Mutating an antibody Fv against a bacterial pilus cluster protein

The target is a bacterial protein encoded in hypervariable junctions of pilus gene clusters.

Target sequence: MKDVMIYKEYIGSVHYNTEDEIFYGKIEGINDSISYEGSSVSELKSAFEEAVEDYLELCNLNGKEPEKMYKGSFNVRITPELHKQAAQRALIAGKSLNQYVEEAIEKYSAKEQK

Starting Fv, with VH and VL each numbered sequentially: VH: QVQLQESGPGLVKPSETLSLTCTVSGGSISSIFSYWGWIRQPPGKGLEWIGSISLSWETNYNPSLKSRVTISVDTSKNQFSLKMNSMTAADTAVYYCAREEQERRKKRAYRFDSKFGYWGQGTLVTVSS VL: QSALTQPPSVSGAPGQRVAISCTGSSANTGLLYGIHWYQQLPRTAPKLLIYGNGSRPSGVPDRFSGSQSGTSASLVITGLQPEDEADYFCQSYDLSNNVTVFGTGTKVTVL

Here is the predicted structure of the unmutated complex.
């Protein structure tokens, strides 16, 4: 399980740095590089939320549309065997590889809800 | 105060691989607040960014050089390195290492702004047979 | 085009004002990322001179100033002195490609 924080639909990563003895992370899934740190869990969470608010404010002041984290496109690395299976099964089903993968994710996500 | 010092050969033969090392003192290469970059300058010409590495985030390379460049870190020696394959005469340049910084936005939040605040003195690399 | 264009040279007499333009086409030049300026004295490493929206690092005289509007930026040197004779480079970050871009460089000559 990966430790992440969520605020206003932005995901923030959680890491620990032993040399600086601090928790840190960045807002994931956007091109801008926005990071935060804290010496406790509560400080880290507050810093993440402040970083999101600052990002939104800067975008507004500079006339930039805030980037959406979930654009429906991402890269994956899988085994050649799985790649072949997915591509072949999509073709047989008359679907694009993207459509096949989307349905697989949807089905898997529905199973995990239980 | 952070100081950077380049080291490596001053002469490289055509088609061979350049290896340069930057030694960092007065600061930690593992710090989350810093990126570490390589920039070069052919004699009498302008500056060209080669790439930057962060241990906490991602490594970025100049697309025109990406196929033959690798930047790496040795945390035990507080150093980062440049490896550039297939050197030609056009690669003759002064090579600089530098620290790329982040802007503090709030007490505990930062934005990458890609400014190079600390530079090594540079090392001339000549590519000649 | 991802280059930042600067005039190849500018000149001025001691005490005069010179300005160096830096022109790019990046959509992000005036938003979240500023244009940075570096001074390179002969046979030395570049030195950060101006960053962001005209901020000066400690030790940089206030006769150096920077401004930015749209896709263009300007470095101004007032009270030009002989030691200001150097090469000057602007620099930006191309957010779309995650690429650092330096300007073509400007040689300042003090007459």
């Amino acid at each position: 399980m990966k430790d992440v924080m969520i605020y206003k639909e932005y995901i923030g990563s959680v890491h620990y740095n032993t040399e600086d003895e601090i928790f840190y992370g960045k807002i994931e899934g956007i091109n801008d590089s926005i990071s935060y740190e804290g010496s406790s869990v509560s400080e880290l969470k507050s810093a993440f939320e402040e970083a999101v608010e600052d990002y939104l404010e800067l975008c507004n002041l500079n006339g930039k549309e805030p980037e959406k984290m979930y654009k429906g496109s991402f890269n994956v690395r899988i085994t050649p065997e799985l790649h072949k299976q997915a591509a072949q099964r999509a073709l047989i089903a008359g679907k694009s590889l993207n459509q096949y993968v989307e349905e697989a994710i949807e089905k898997y996500s529905a199973k995990e809800q239980k | 105060q952070v100081q950077l010092q380049e080291s490596g050969p001053g002469l490289v033969k055509p088609s061979e691989t350049l290896s340069l090392t930057c030694t960092v003192s007065g600061g930690s290469i593992s710090s989350i607040f810093s990126y570490w970059g390589w920039i070069r300058q052919p004699p009498g010409k302008g500056l060209e960014w080669i790439g930057s590495i962060s241990l906490s985030w991602e490594t970025n390379y100049n697309p025109s050089l990406k196929s033959r460049v690798t930047i790496s870190v040795d945390t035990s020696k507080n150093q980062f390195s440049l490896k550039m394959n297939s050197m030609t005469a056009a690669d003759t340049a002064v090579y600089y290492c530098a620290r790329e910084e982040q802007e503090r936005r709030k007490k505990r939040a930062y934005r990458f702004d890609s400014k190079f605040g600390y530079w090594g003195q540079g090392t001339l690399v000549t590519v000649s047979s | 085009q991802s280059a930042l264009t600067q005039p190849p040279s500018v000149s001025g007499a001691p005490g005069q004002r010179v300005a160096i333009s830096c022109t790019g086409s990046s959509a992000n030049t005036g938003l979240l990322y500023g244009i940075h300026w570096y001074q390179q004295l002969p046979r030395t490493a570049p030195k950060l001179l101006i960053y962001g929206n005209g901020s000066r690092p400690s030790g940089v005289p206030d006769r150096f100033s920077g401004s930015q509007s749209g896709t263009s930026a300007s470095l101004v040197i007032t009270g030009l002195q002989p030691e200001d004779e150097a090469d000057y480079f602007c620099q930006s970050y191309d957010l779309s490609n995650n690429v650092t871009v330096f300007g073509t460089g400007t040689k300042v000559t003090v007459l």

All structures and binding effects here are model predictions, and experiments might show something different.

With VH p.Arg105His applied, predicted binding is greatly reduced. In the starting design, our first reference, this CDR-H3 arginine forms a salt bridge with Asp54 and rests against Leu58 on a target helix. Histidine is shorter and mostly neutral, so it probably cannot replace that pairing, though the mutant has no reliable pose to inspect.

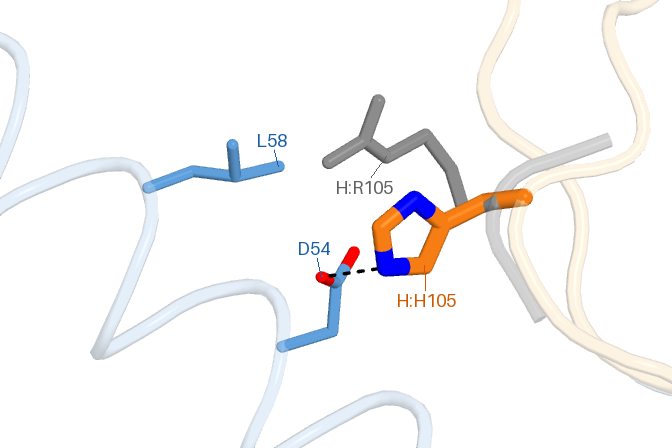
VH p.Arg105His near target Asp54 and Leu58, with the old side chain in gray, the new one in orange and target residues in blue. Dashes in these pictures mark polar contacts in a single prediction; the text follows the consensus of the predictions, so the two can differ.

Here is the prediction for VH p.Phe112Leu: binding is up. Both residues lie against target Ser33 and share a backbone hydrogen bond with it, while VH Ile32 loses touch with target Ile22. The contacts do not explain the gain, but the aromatic ring appears dispensable. This mutant becomes the reference.

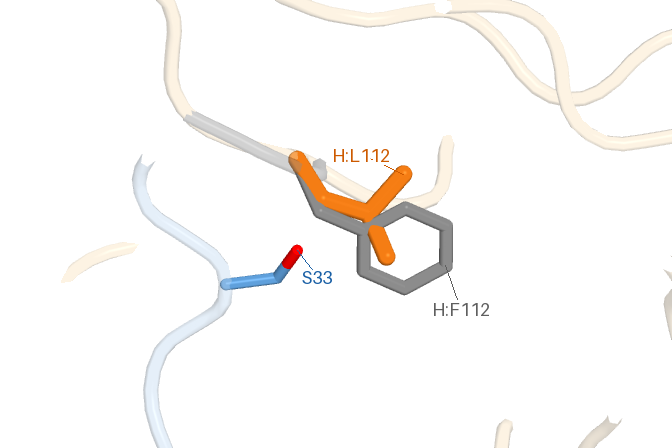
VH p.Phe112Leu beside target Ser33.

Against the reference, VH p.Tyr110Asn is modelled as much weaker. The CDR-H3 tyrosine pairs its backbone with Ser35 on a target strand, and both packs against and hydrogen bonds to target Glu37. Asparagine only grazes target Ser33, Ile34 and Leu58, and the pose shifts. The large ring may help hold the loop in register with the strand.

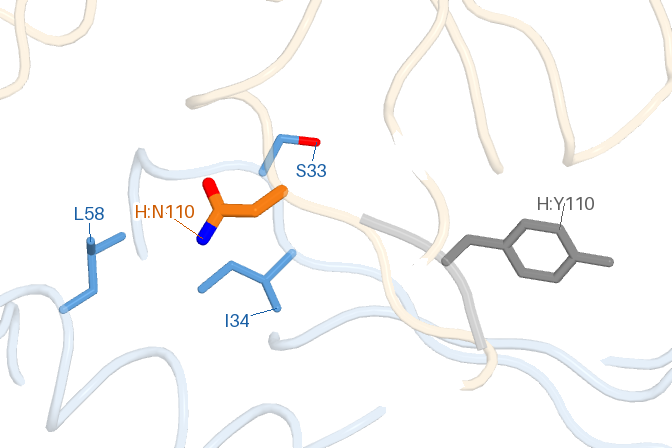
VH p.Tyr110Asn near target Ser33, Ile34 and Leu58, with the old binder laid onto the new pose.

Next is VH p.Phe33Asp, and computed affinity worsens sharply. This CDR-H1 phenylalanine covers target Tyr24, Ser35 and Glu37, whereas aspartate finds no lasting contact. The likely cost is twofold: a broad packing surface disappears, and a negative charge arrives near a target glutamate.

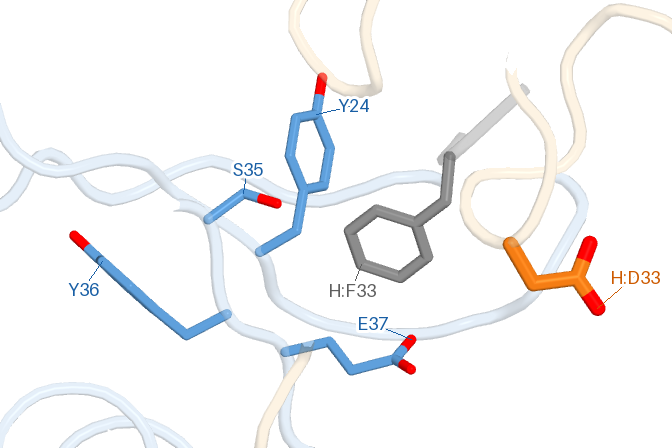
VH p.Phe33Asp with target Tyr24, Ser35, Tyr36 and Glu37.

As a variant of the reference, VH p.Ala109Asn with VH p.Arg111Trp is predicted to be a far weaker binder. In CDR-H3, the alanine sits against Ala51 on the target helix, and the arginine brushes target Ser33, Ile34 and Leu58. No trustworthy pose emerges for the mutant. A polar amide facing a methyl group or a bulky indole could each disturb the loop, and the effects cannot be separated.

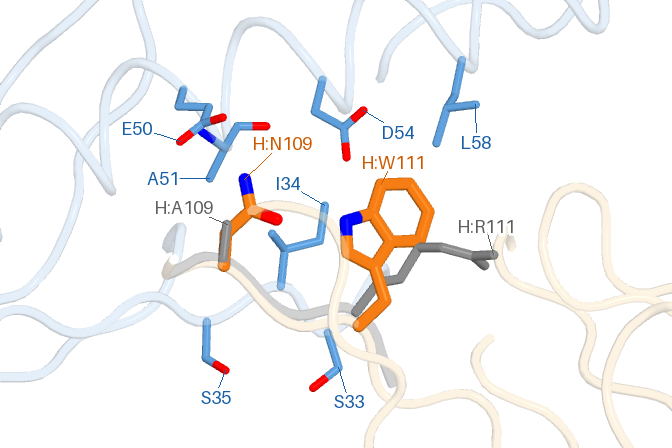
VH p.Ala109Asn and VH p.Arg111Trp among target residues including Ile34, Ala51 and Leu58.

After VH p.Trp57Phe and VH p.Gln102Glu, expected affinity is much lower. The CDR-H2 tryptophan spans target His15, Tyr24, Gly25 and Lys26, while the smaller phenylalanine reaches Tyr24, Lys26 and Ser35 in a shifted pose. In CDR-H3, the glutamine's hydrogen bond to target Ser35 fades to a slight touch. Reduced ring area or added negative charge near an acidic surface could be responsible.

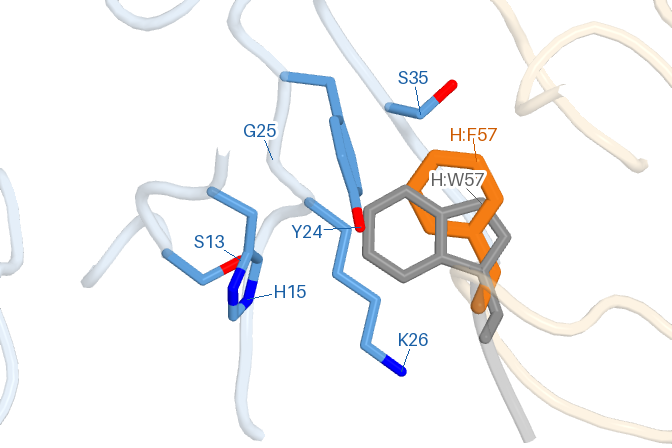
VH p.Trp57Phe with target residues including His15, Tyr24, Gly25 and Lys26.

With VH p.Ala109Gln applied, modelled binding is greatly reduced. Glutamine gives up alanine's contact with target Ala51 and instead hydrogen bonds to target Glu37 and the Ser35 backbone as the pose moves. A long polar side chain may fit poorly against the helix, and the new bonds evidently do not compensate.

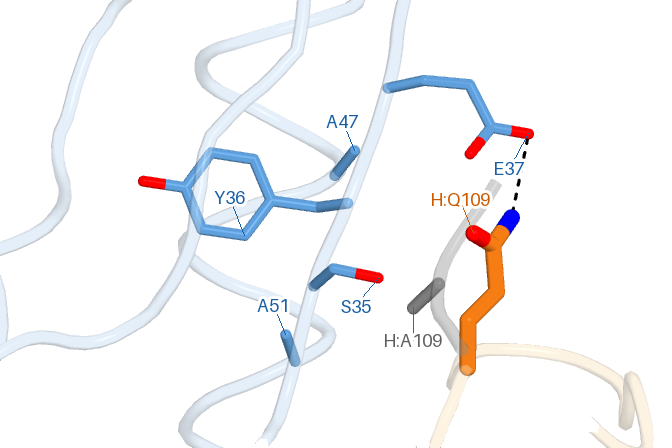
VH p.Ala109Gln near target Ser35, Glu37 and Ala51.

The prediction for VH p.Tyr110Pro with VL p.Leu32Ile is that binding is far down. Proline lacks a backbone NH and loses tyrosine's bonds to target Ser35 and Glu37, merely skimming Ser33 and Ile34. In CDR-L1, leucine's contacts with target Asp32, Tyr55, Leu58 and Asn62 give way to isoleucine's with Leu61. The pose shifts, as with asparagine at VH 110, so losing the tyrosine may be enough, though the VL mutation could contribute.

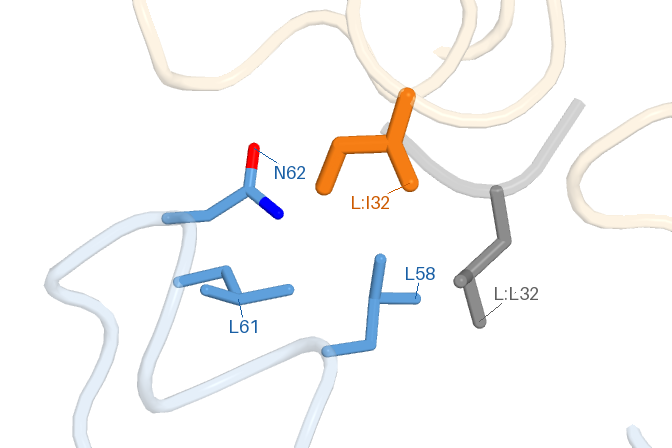
VL p.Leu32Ile near target Leu58, Leu61 and Asn62, with the old binder laid onto the new pose.

Compared with the reference, VH p.Ala109Val with VL p.Leu95Ser is computed to be stronger. Valine keeps the contact with target Ala51 and extends it to Glu50, suggesting room for a compact nonpolar group. In CDR-L3, leucine hardly reaches target Asn31 and Asp32, but serine hydrogen bonds to Asp32, a natural partner for a hydroxyl. Either mutation could supply the gain, and both enter the reference.

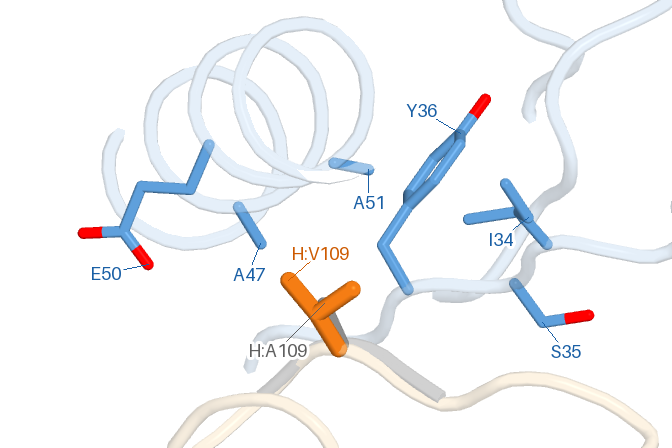
VH p.Ala109Val with target residues including Glu50 and Ala51.

For VH p.Leu112Gly, predicted affinity worsens greatly. Glycine loses the packing and the backbone bond with target Ser33, the pose shifts, and VH Arg105 parts from target Asp54. Since phenylalanine and leucine both keep that backbone bond, a substantial side chain probably steadies the loop where glycine leaves it too flexible.

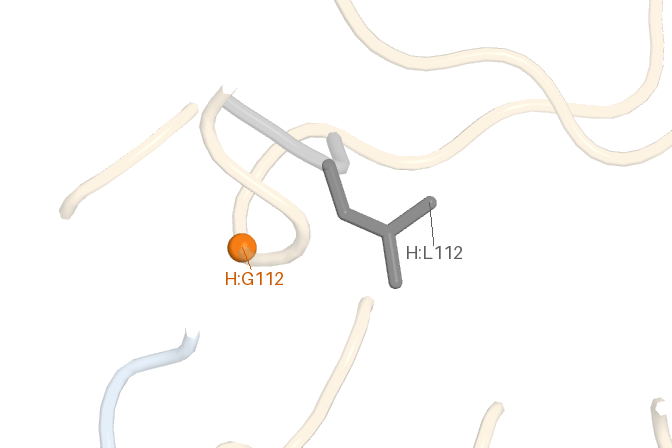
VH p.Leu112Gly, with the old binder laid onto the new pose and no target residue close enough to draw.

The mutant carrying VH p.Arg105Phe and VH p.Lys107Thr is expected to be a weaker binder than the reference. Phenylalanine still touches target Asp54 but loses the salt bridge and the Leu58 contact. At VH 107, lysine and threonine alike only graze target Glu37. The lost salt bridge is the more obvious suspect, although both mutations remove positive charge.

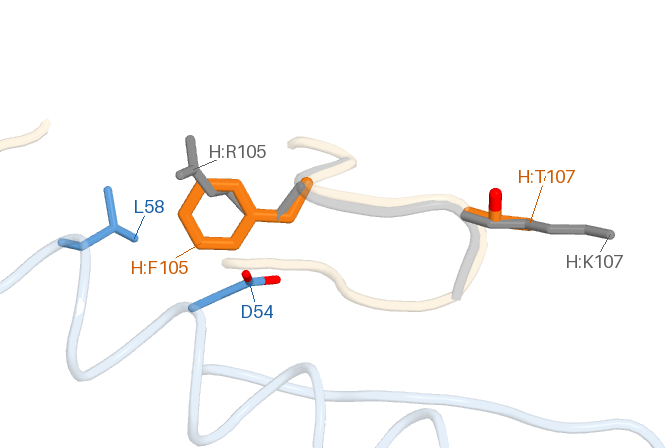
VH p.Arg105Phe and VH p.Lys107Thr, with target Asp54 and Leu58.

After VH p.Arg108Ala, modelled affinity is much lower. Alanine preserves this CDR-H3 position's backbone bond and packing with target Glu37. What goes is arginine's salt bridging to target Glu37 and Glu43 and its contact with Ala47, which suggests that the long, charged side chain matters beyond the backbone pairing.

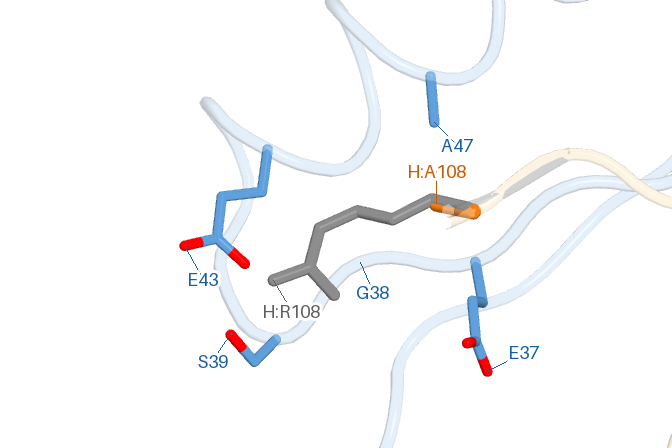
VH p.Arg108Ala with target residues including Glu37, Glu43 and Ala47.

With VH p.Ile32Arg applied, predicted binding is roughly maintained. The CDR-H1 isoleucine lies against target Asn17 and Tyr24. Arginine instead contacts target Asp20 and Ile22, bonds to Asp20 through its backbone, and forms salt bridges with Asp20 and Glu37. Meanwhile VH Arg108 loses its own bridge to Glu37, so gains and losses may cancel. The reference keeps isoleucine.

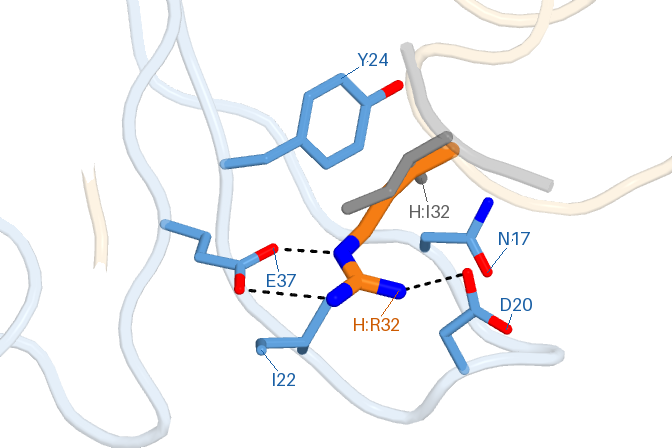
VH p.Ile32Arg among target Asn17, Asp20, Ile22, Tyr24 and Glu37.

Here is the computed call for VH p.Leu55His: binding is up. The CDR-H2 leucine has no stable target contact, while histidine settles against target Tyr24, plausibly a favorable meeting of two rings. CDR-H1 also gains hydrogen bonds to target Asn17 and Asp20, and VH Trp57 withdraws from target His15, Tyr24 and Gly25, so the benefit may come from the wider rearrangement. Histidine joins the reference.

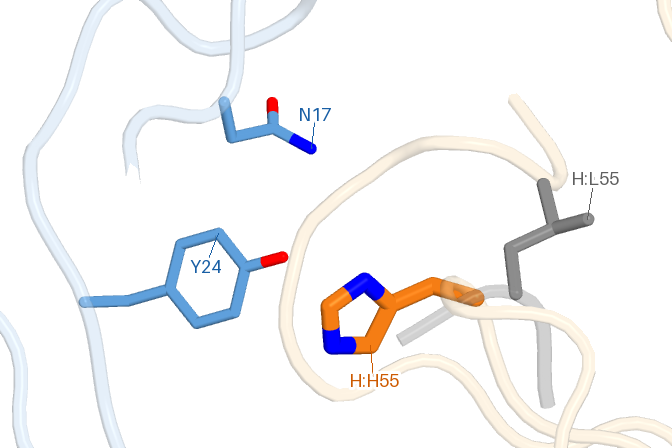
VH p.Leu55His near target Asn17 and Tyr24.

Against this reference, VH p.Arg105Phe alone is predicted to be weaker. Again the ring touches target Asp54 without arginine's salt bridge or Leu58 contact, so this mutation could account for the earlier double mutant's decline. Both replacements at VH 105 point to a need for positive charge, though the contacts do not show why histidine fares worse.

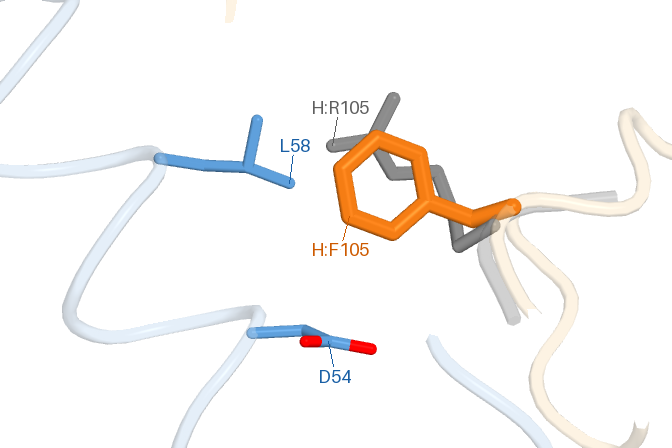
VH p.Arg105Phe beside target Asp54 and Leu58.

The best design overall carries VH p.Leu55His, VH p.Ala109Val, VH p.Phe112Leu and VL p.Leu95Ser. It is predicted to bind far better than the start, with a confidently modelled interface.

Final sequence: VH: QVQLQESGPGLVKPSETLSLTCTVSGGSISSIFSYWGWIRQPPGKGLEWIGSISHSWETNYNPSLKSRVTISVDTSKNQFSLKMNSMTAADTAVYYCAREEQERRKKRVYRLDSKFGYWGQGTLVTVSS VL: QSALTQPPSVSGAPGQRVAISCTGSSANTGLLYGIHWYQQLPRTAPKLLIYGNGSRPSGVPDRFSGSQSGTSASLVITGLQPEDEADYFCQSYDSSNNVTVFGTGTKVTVL

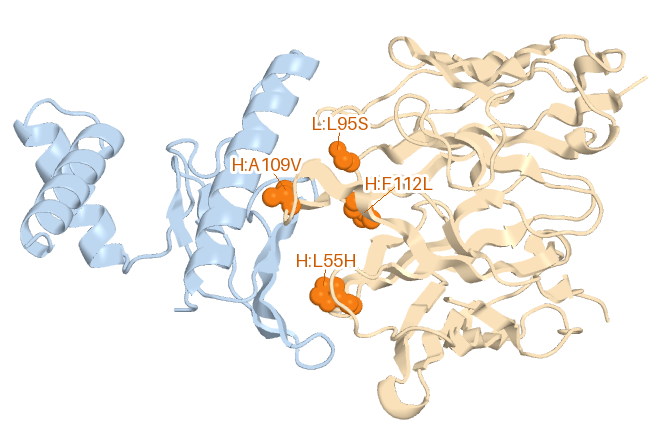
The whole final complex, with the target in pale blue, the binder in pale orange and side chains that differ from the start as orange spheres.

For this target, the predictions favor a CDR-H3 that pairs its backbone with target Ser33, Ser35 and Glu37 while presenting arginines to acidic residues: VH Arg105 to Asp54, and VH Arg108 to Glu37 and Glu43. That loop does best with tyrosine at VH 110, leucine at VH 112 and a small nonpolar residue at VH 109, facing target Ala51. Around target Tyr24, the predictions favor rings, namely VH Phe33 and His55. VL Ser95 offers a hydroxyl to target Asp32, though it was tested only together with VH Val109.

The same predictions argue against removing either arginine, or placing aspartate at VH 33, a long polar residue at VH 109, asparagine or probably proline at VH 110, or glycine at VH 112. New polar contacts bring little predicted benefit when they displace existing ones or pull CDR-H3 out of register.